Designing a minibinder against bacterial allophanate hydrolase

A proline on a surface loop is the landmark of this site on bacterial allophanate hydrolase. Beside it runs a short helix bearing leucine and lysine, while another helix presents methionine and aspartate. The binder is a 93-residue minibinder that meets this surface mainly through its first two helices. All structures and mutation effects here are computed, with nothing measured.

Target sequence: MNDVVQVAVCGAHMSGLPLNGQLLKLGAKLVRKTTTSADYRLYHLADFHPPRPGMVRVRQGGGQVALEVWEIALSGYGALVAAIPAPLGIGRLELADGSWVQGFLCENYALEHAQDITSHGGWRQFLMASDDGATPM

Starting binder sequence: SEKEKFLERILRLVRKQGLEWIEAYAEWDPPDEIDYEEEEKIFLQNFRDMIANMLPEGETEEDFEKYYEENEEDLEELKEELLEKFREALRKK

Modelled complex:
Amino acid sequence: MNDVVQVAVCGAHMSGLPLNGQLLKLGAKLVRKTTTSADYRLYHLADFHPPRPGMVRVRQGGGQVALEVWEIALSGYGALVAAIPAPLGIGRLELADGSWVQGFLCENYALEHAQDITSHGGWRQFLMASDDGATPM
Amino acid sequence: SEKEKFLERILRLVRKQGLEWIEAYAEWDPPDEIDYEEEEKIFLQNFRDMIANMLPEGETEEDFEKYYEENEEDLEELKEELLEKFREALRKK
Repeated sequence: MNDVVQVAVCGAHMSGLPLNGQLLKLGAKLVRKTTTSADYRLYHLADFHPPRPGMVRVRQGGGQVALEVWEIALSGYGALVAAIPAPLGIGRLELADGSWVQGFLCENYALEHAQDITSHGGWRQFLMASDDGATPM
Repeated sequence: SEKEKFLERILRLVRKQGLEWIEAYAEWDPPDEIDYEEEEKIFLQNFRDMIANMLPEGETEEDFEKYYEENEEDLEELKEELLEKFREALRKK
């Protein structure tokens, strides 16, 4: 009866962040907070407003990236996907437990001028670190 | 103190994220009628989520409630500030 799909979000769509309302208005429910497998890198895409990360899968040199898995009705999933701007899109993501879900990934061309922020462990951690008031020398 | 620095960081980050939410909402073109009460519920849920997600890992709902009560004056003041701005965006829908 209720056709649902899980979608992993790693950026502004996470709970408490500026685009989470898009999920909430579609009736989505948070299923769990977890990480990717250790095969991903996360980049800061500063040209968006609000800013967003871009995540890519790599063969080597990856890390785990914090994310949230949300459950959404299939009809709402279509609306969510239709609204995704380039260079982002939906692809298959491997989670830390070895399962696979649909989630946000980034086209490679957008990484050329993007800051690699993988070492922070996730978008929320990056935001916390970036807004602590420290001034680089 | 460390507690004061942490609260100030929460207030700064929650204000920033809340304003970004409001800006995104203001740009949203709703397809149909707006349920103003439901929109306010969603906004307030998001406000609490912003705070909860900044608390140390391992937090329970009980830990969040305790933190909120301990800092209620500052957090309620920020909530009222953001809610007022959100209501202005709602009225334009």

That proline is target Pro18. The binder's first helix crosses it and also reaches target His49, Met128 and Asp131, while the second lies along target Ser15, Gly16, Leu24 and Lys25. Each variant is made from the best design so far and compared with it. Mutations always refer to the binder.

The first variant combines Arg9→Glu and Arg12→Gly in helix 1 with Asp49→Pro in helix 2. Arg9 hydrogen-bonds to the backbone of target Met128, Arg12 forms a salt bridge with target Asp131, and Asp49 rests against target Ser15. Grafting these onto the starting design greatly loosens its predicted grip. No reliable bound arrangement emerges, so the new contacts are unknown. Glycine and proline both tend to destabilize helices, and glutamate may repel the target's nearby aspartates, so any of the three could contribute.

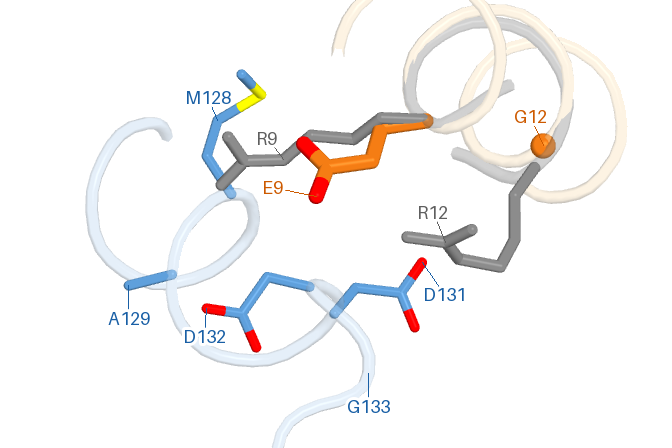
Arg9→Glu and Arg12→Gly, laid onto the earlier design's pose near target Met128, Asp131 and Asp132, with old side chains gray, new ones orange and target residues blue. Only one of the repeated predictions is pictured each time, with dashes for its possible hydrogen bonds; the discussion ignores those that don't recur across predictions.

Glu39→Asp shortens a helix 2 residue that forms a salt bridge with target Lys25. With this mutation, the binder is predicted to hold the target far more firmly, and it becomes the best design so far. The bridge survives, while binder Tyr25 now meets target Gly21 and binder Trp28 meets target Gln22 and Leu26. Since the charge is unchanged, the shorter side chain probably lets the binder settle better against this target helix.

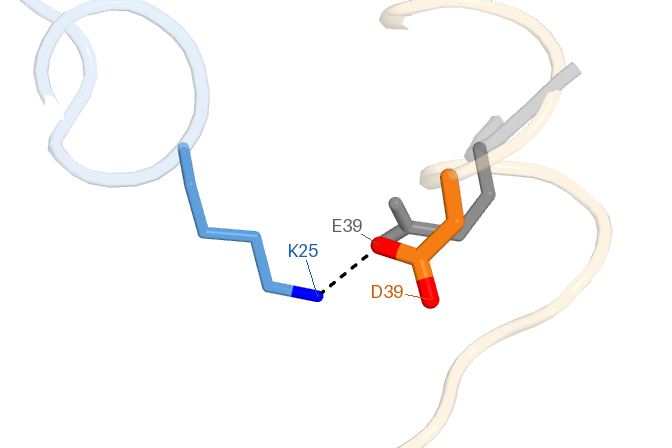
Glu39→Asp beside target Lys25.

Next come Glu20→Tyr, Trp21→Leu and Ala24→Met in helix 1. Glu20 touches target Pro18, Trp21 covers target Pro18 and Gly21, and Ala24 only grazes target Pro18, Leu19 and Pro50. Evaluated together, they hurt predicted binding and are dropped. Tyr20 and Met24 each reach both prolines, but Leu21 loses Gly21, the binder shifts, and its Tyr25 and Trp28 give up contacts with the short target helix. Those losses may outweigh the gains.

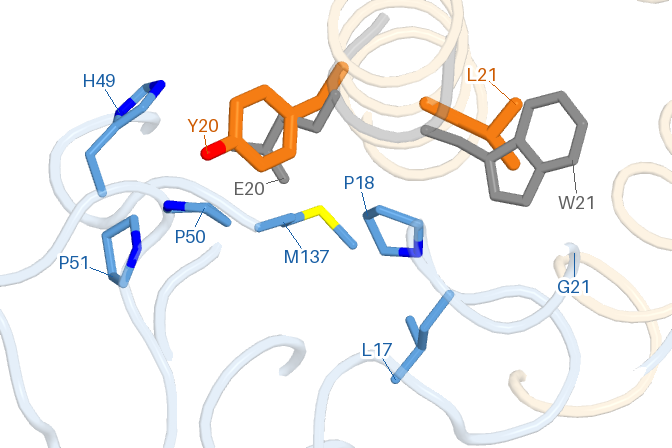
Glu20→Tyr and Trp21→Leu near target Pro18, Gly21, Pro50 and Met137.

Asp39→Glu, Ile42→Tyr and Asn46→Tyr all fall in helix 2, where Asp39 pairs with target Lys25, Ile42 lies against target Leu24 and Lys25, and Asn46 touches target Gly16. Taken as a whole, this variant is expected to bind less tightly than the best design so far. The tyrosines keep their predecessors' partners, but Glu39 makes no lasting contact. Undoing the helpful aspartate could explain the decline, so the tyrosines cannot be judged separately.

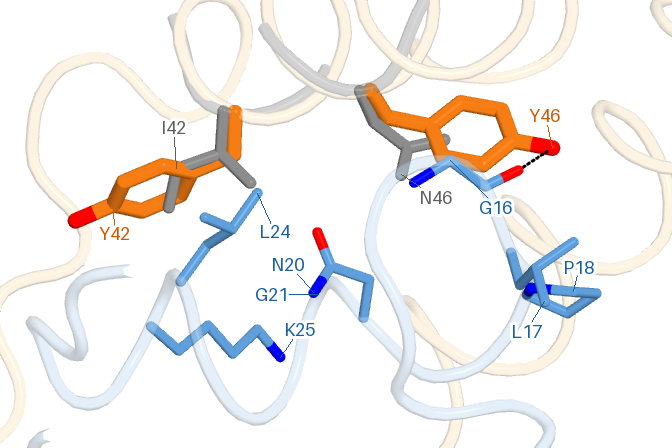
Asn46→Tyr and Ile42→Tyr against target Gly16, Leu17, Leu24 and Lys25.

Ala24→Val enlarges the alanine at the edge of target Pro18, while Asn46→His and Met50→Asp replace residues resting on target Gly16. Adding this set to the best design so far weakens its modelled grip. Val24 makes fuller contact with target Pro18, Leu19 and Pro50, and His46 stays on Gly16, but Asp50 hardly reaches it. Binder Arg9 and Leu13 also lose contacts with target Met128. An unpaired charge near the target backbone is one possible cost.

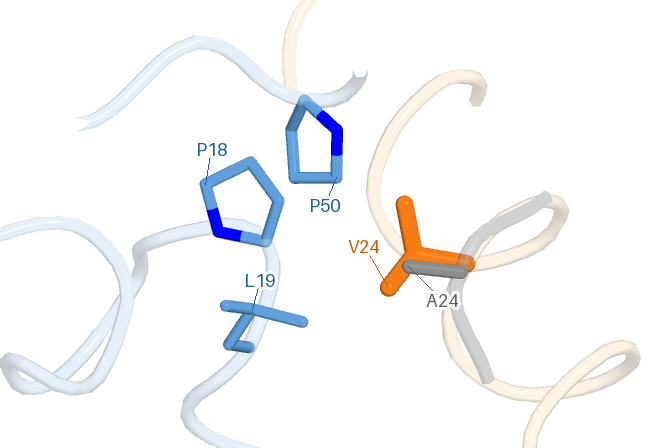
Ala24→Val facing target Pro18, Leu19 and Pro50.

Arg9→Ala, Ala24→Pro and Ile42→Val alter the arginine bonded to target Met128, the alanine near target Pro18, and the isoleucine on target Leu24 and Lys25. With these, the binder is predicted to hold the target far less firmly. Val42 keeps its partners, but Ala9 only brushes Met128, Pro24 has no stable contact, and the binder moves. Proline lacks the backbone hydrogen a helix needs, making it a reasonable suspect, though its effect is not isolated.

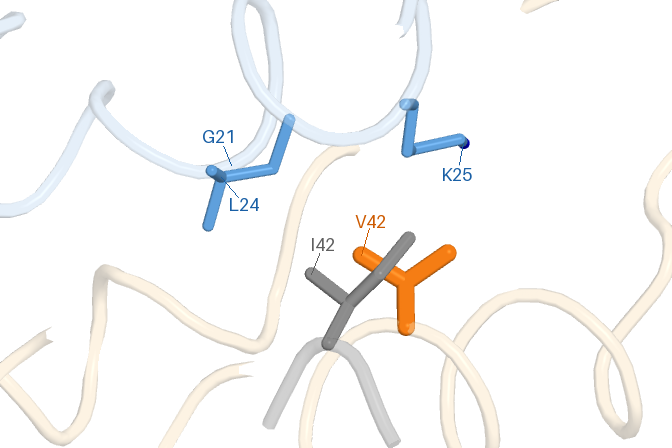
Ile42→Val near target Gly21, Leu24 and Lys25.

Ala24→Trp alone puts the largest side chain where alanine skims target Pro18, Leu19 and Pro50. On evaluation, it neither helps nor hurts predicted binding, so alanine stays. The tryptophan lies against both prolines. There seems to be room for bulk here, with little reward for filling it.

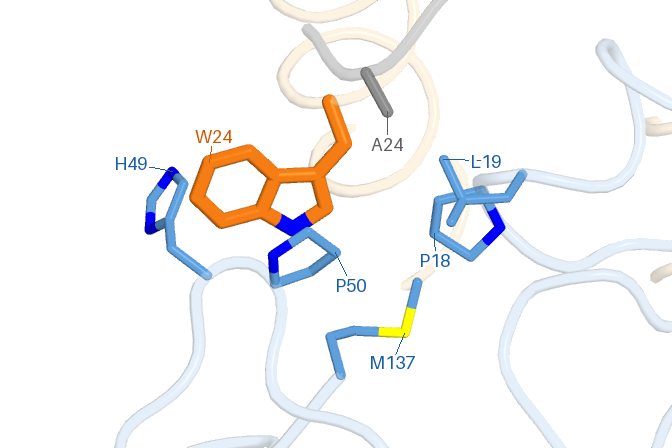
Ala24→Trp with target Pro18, Leu19, His49 and Pro50.

Trp28→Arg replaces an aromatic ring at the end of helix 1 that spans target Gln22, Lys25 and Leu26. Taken alone, this variant is expected to bind less tightly than the best design so far. Arginine retains only Gln22. The broad ring probably covers the nonpolar parts of these side chains better, and a positive charge may be unwelcome beside Lys25.

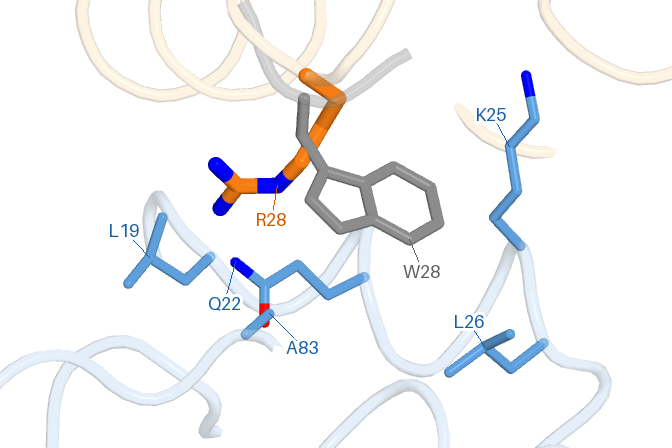
Trp28→Arg beside target Gln22, Lys25 and Leu26.

Glu20→Leu removes the charge from a helix 1 residue lying against target Pro18. Grafting it onto the best design so far improves the predicted grip, and it is carried forward. Leu20 touches both target Pro18 and Pro50, and elsewhere binder Met54 reaches target Met128. Proline rings offer a hydrocarbon surface, which likely suits leucine better than a carboxylate that prefers water.

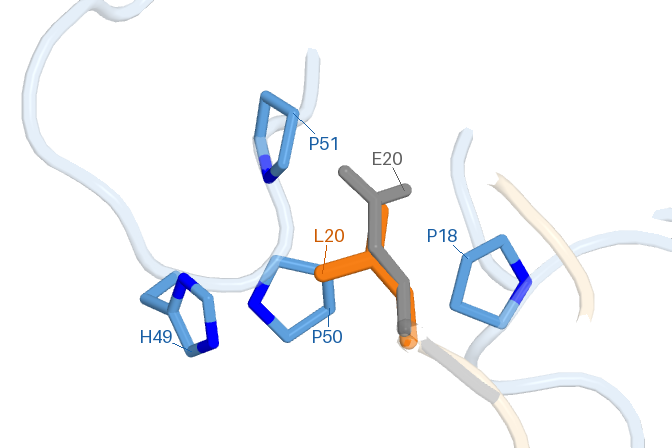
Glu20→Leu near target Pro18, His49 and Pro50.

Another variant combines Arg9→Lys, Leu20→Glu and Glu23→Phe. Arg9 bonds to the backbone of target Met128, Leu20 spans the target prolines, and Glu23 hydrogen-bonds to target His49. With these mutations, the modelled binder holds the target less firmly. Lys9 preserves the backbone bond, but Glu20 loses target Pro50 and Phe23 finds no consistent partner. Giving up the leucine probably accounts for at least part of the decline.

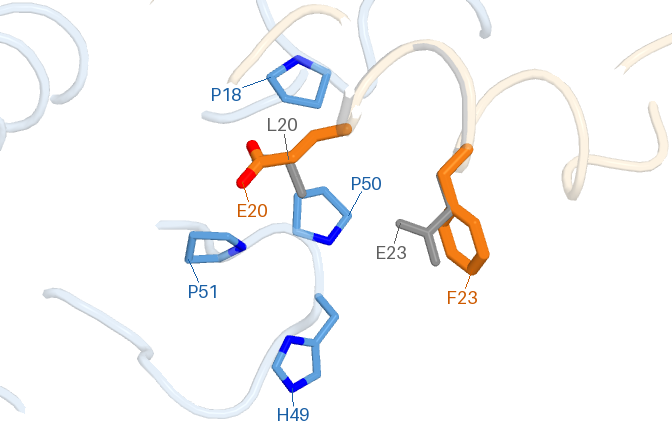
Leu20→Glu and Glu23→Phe around target Pro18, His49 and Pro50.

Arg12→Asn, Met50→Gln and Asn53→Ala involve both helices. Arg12 pairs with target Asp131, Met50 touches target Gly16, and Asn53 hydrogen-bonds to target Ser15 and Lys33 while leaning on target Arg124. Assessed together, they hurt computed binding. Gln50 gains a hydrogen bond to the Gly16 backbone, but Asn12 disengages and Ala53 keeps only Arg124. Losing the hydrogen bonds of Asn53 is a plausible cause, though it is not tested alone.

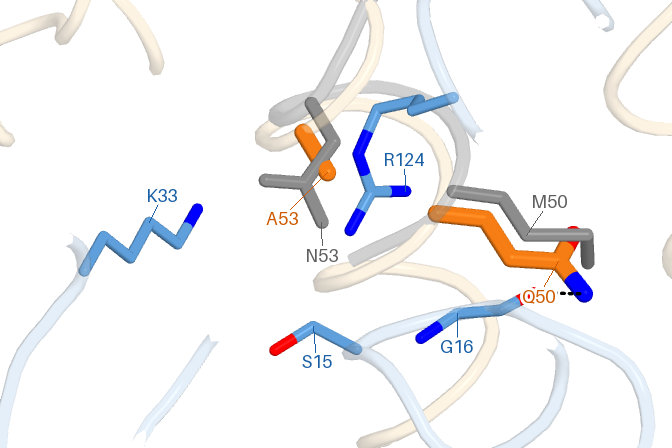
Asn53→Ala and Met50→Gln among target Ser15, Gly16, Lys33 and Arg124.

Glu23→Ala, Ala24→Ser and Asp39→Pro change the partner of target His49, the alanine near target Pro18, and the partner of target Lys25. By prediction, this variant may well bind as tightly as the best design so far, and it is not kept. Ala23 and Pro39 make no lasting contacts and Ser24 stays marginal, but binder Tyr25 and Trp28 gain backbone hydrogen bonds to Lys25. These may compensate, suggesting that the lysine can be satisfied in more than one way.

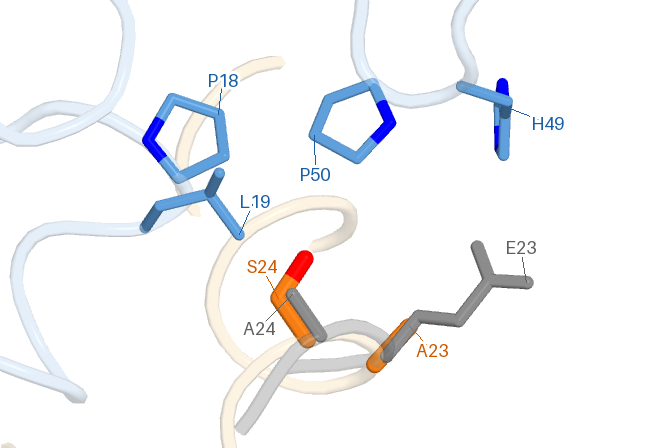
Ala24→Ser and Glu23→Ala near target Pro18, Leu19, His49 and Pro50.

Leu13→Phe enlarges a helix 1 residue that sits against target Met128 and Asp131. Introducing it leaves the predicted grip about the same, so the best design so far stands. The ring additionally reaches target Leu127, while binder Arg9 loses its packing against Met128 and binder Gln17 leaves target Pro18. The gains and losses may simply cancel.

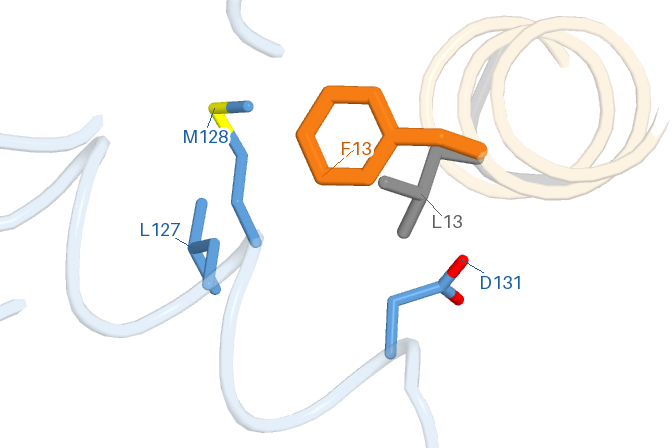
Leu13→Phe against target Leu127, Met128 and Asp131.

Trp21→Phe trims the ring covering target Pro18 and Gly21. With it, the binder is predicted to hold the target about as firmly, and the variant is set aside. Phenylalanine keeps both partners, and binder Asn46 gains a hydrogen bond to the backbone of target Leu17. The smaller aromatic ring appears sufficient for this patch.

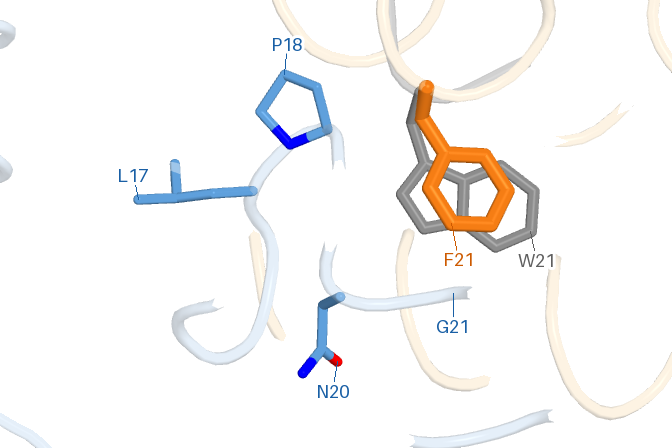
Trp21→Phe over target Pro18, Asn20 and Gly21.

Arg12→Ile replaces the arginine that forms a salt bridge with target Asp131. Evaluated by itself, it neither helps nor hurts predicted binding, and arginine stays. Ile12 makes no persistent contact, and binder Arg9 and Leu13 lose some packing too. The bridge evidently adds little, perhaps because water competes well for both charges.

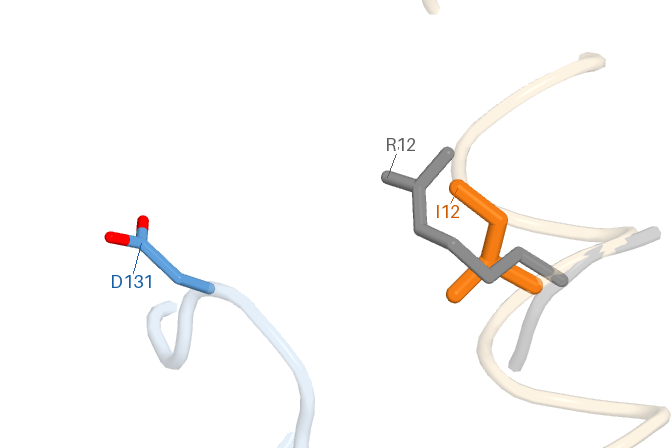
Arg12→Ile beside target Asp131.

Asp29→Val changes a residue in the loop after helix 1 that has no regular contact with the target. Taken alone, this variant is expected to bind more tightly, and it becomes the best design so far. Val29 merely brushes target Lys25, but the backbone of binder Glu33 now hydrogen-bonds to that lysine, and binder Arg12 reaches target Gly133. Valine's own contact explains little, so the benefit may come from a change in loop shape.

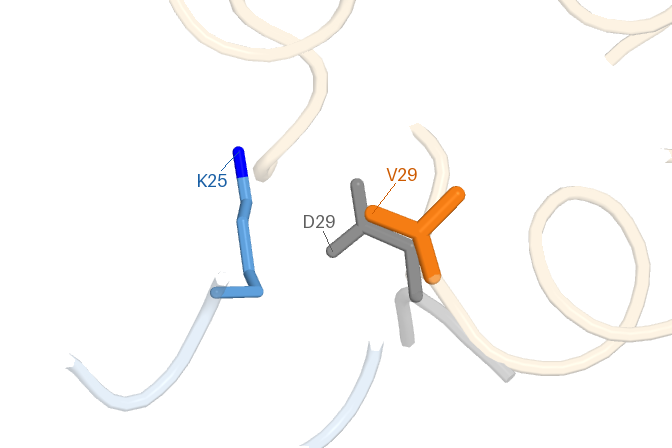
Asp29→Val near target Lys25.

Leu13→Phe and Trp21→Phe return, together with Met50→Ala. At this point Leu13 touches target Asp131, Trp21 covers target Pro18 and Gly21, and Met50 rests on target Gly16. Grafting the three onto the best design so far improves its predicted grip, and all are kept. Phe13 adds target Leu127 and Met128, while Phe21 and Ala50 retain the old partners. Binder Arg9 gains a salt bridge with target Asp132, and binder Asn46 bonds to the backbone of target Leu17. Each phenylalanine was neutral before Val29 arrived, so the gain could reflect either the smaller residue at position 50 or the combination.

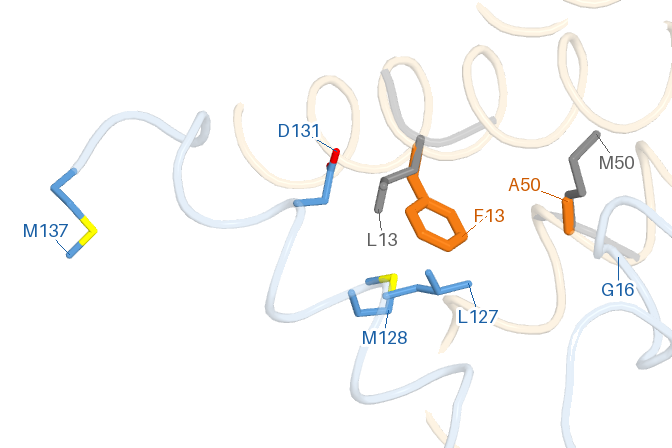
Leu13→Phe and Met50→Ala with target Gly16, Leu127, Met128 and Asp131.

That variant is the best overall, with predicted binding far better than the starting design's. It carries Leu13→Phe, Glu20→Leu, Trp21→Phe, Asp29→Val, Glu39→Asp and Met50→Ala, and its interface is modelled with confidence.

Final binder sequence: SEKEKFLERILRFVRKQGLLFIEAYAEWVPPDEIDYEEDEKIFLQNFRDAIANMLPEGETEEDFEKYYEENEEDLEELKEELLEKFREALRKK

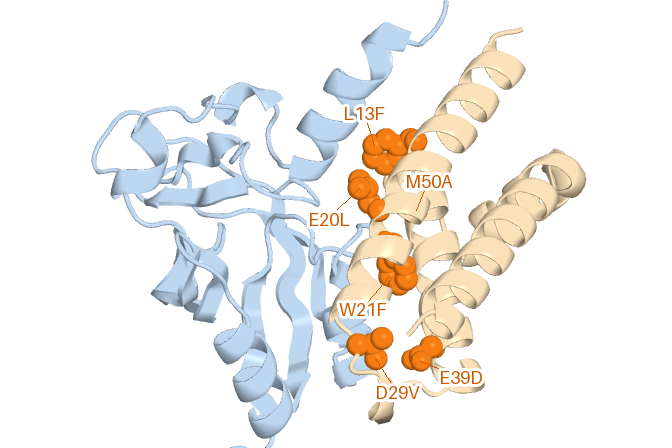
The whole final complex, with the target pale blue, the binder pale orange and side chains that differ from the start as orange spheres.

For this target, the predictions favor nonpolar cover over Pro18 and its surroundings: leucine at binder position 20 to reach target Pro50 as well, an aromatic ring at 21, and tryptophan at 28 against the short target helix. They also favor a close fit around target Lys25, which in the final model meets binder Glu38, Asp39 and the backbone of Glu33. Aspartate is strongly preferred to glutamate at binder position 39, and valine to aspartate at loop position 29.

Support for the other positions comes from combinations and is less certain. The favored design has Phe13 against target Leu127 and Met128, Arg9 near target Asp132, a small Ala50 over target Gly16, and asparagines at 46 and 53 bonding to the target loop around that glycine. Binder positions 12 and 24 look more forgiving, accepting isoleucine and tryptophan respectively.

The predictions argue against glutamate at binder position 20 and arginine at 28. More tentatively, they discourage polar replacements at 50, removing the hydrogen bonds at 53, and placing proline or glycine within the first helix.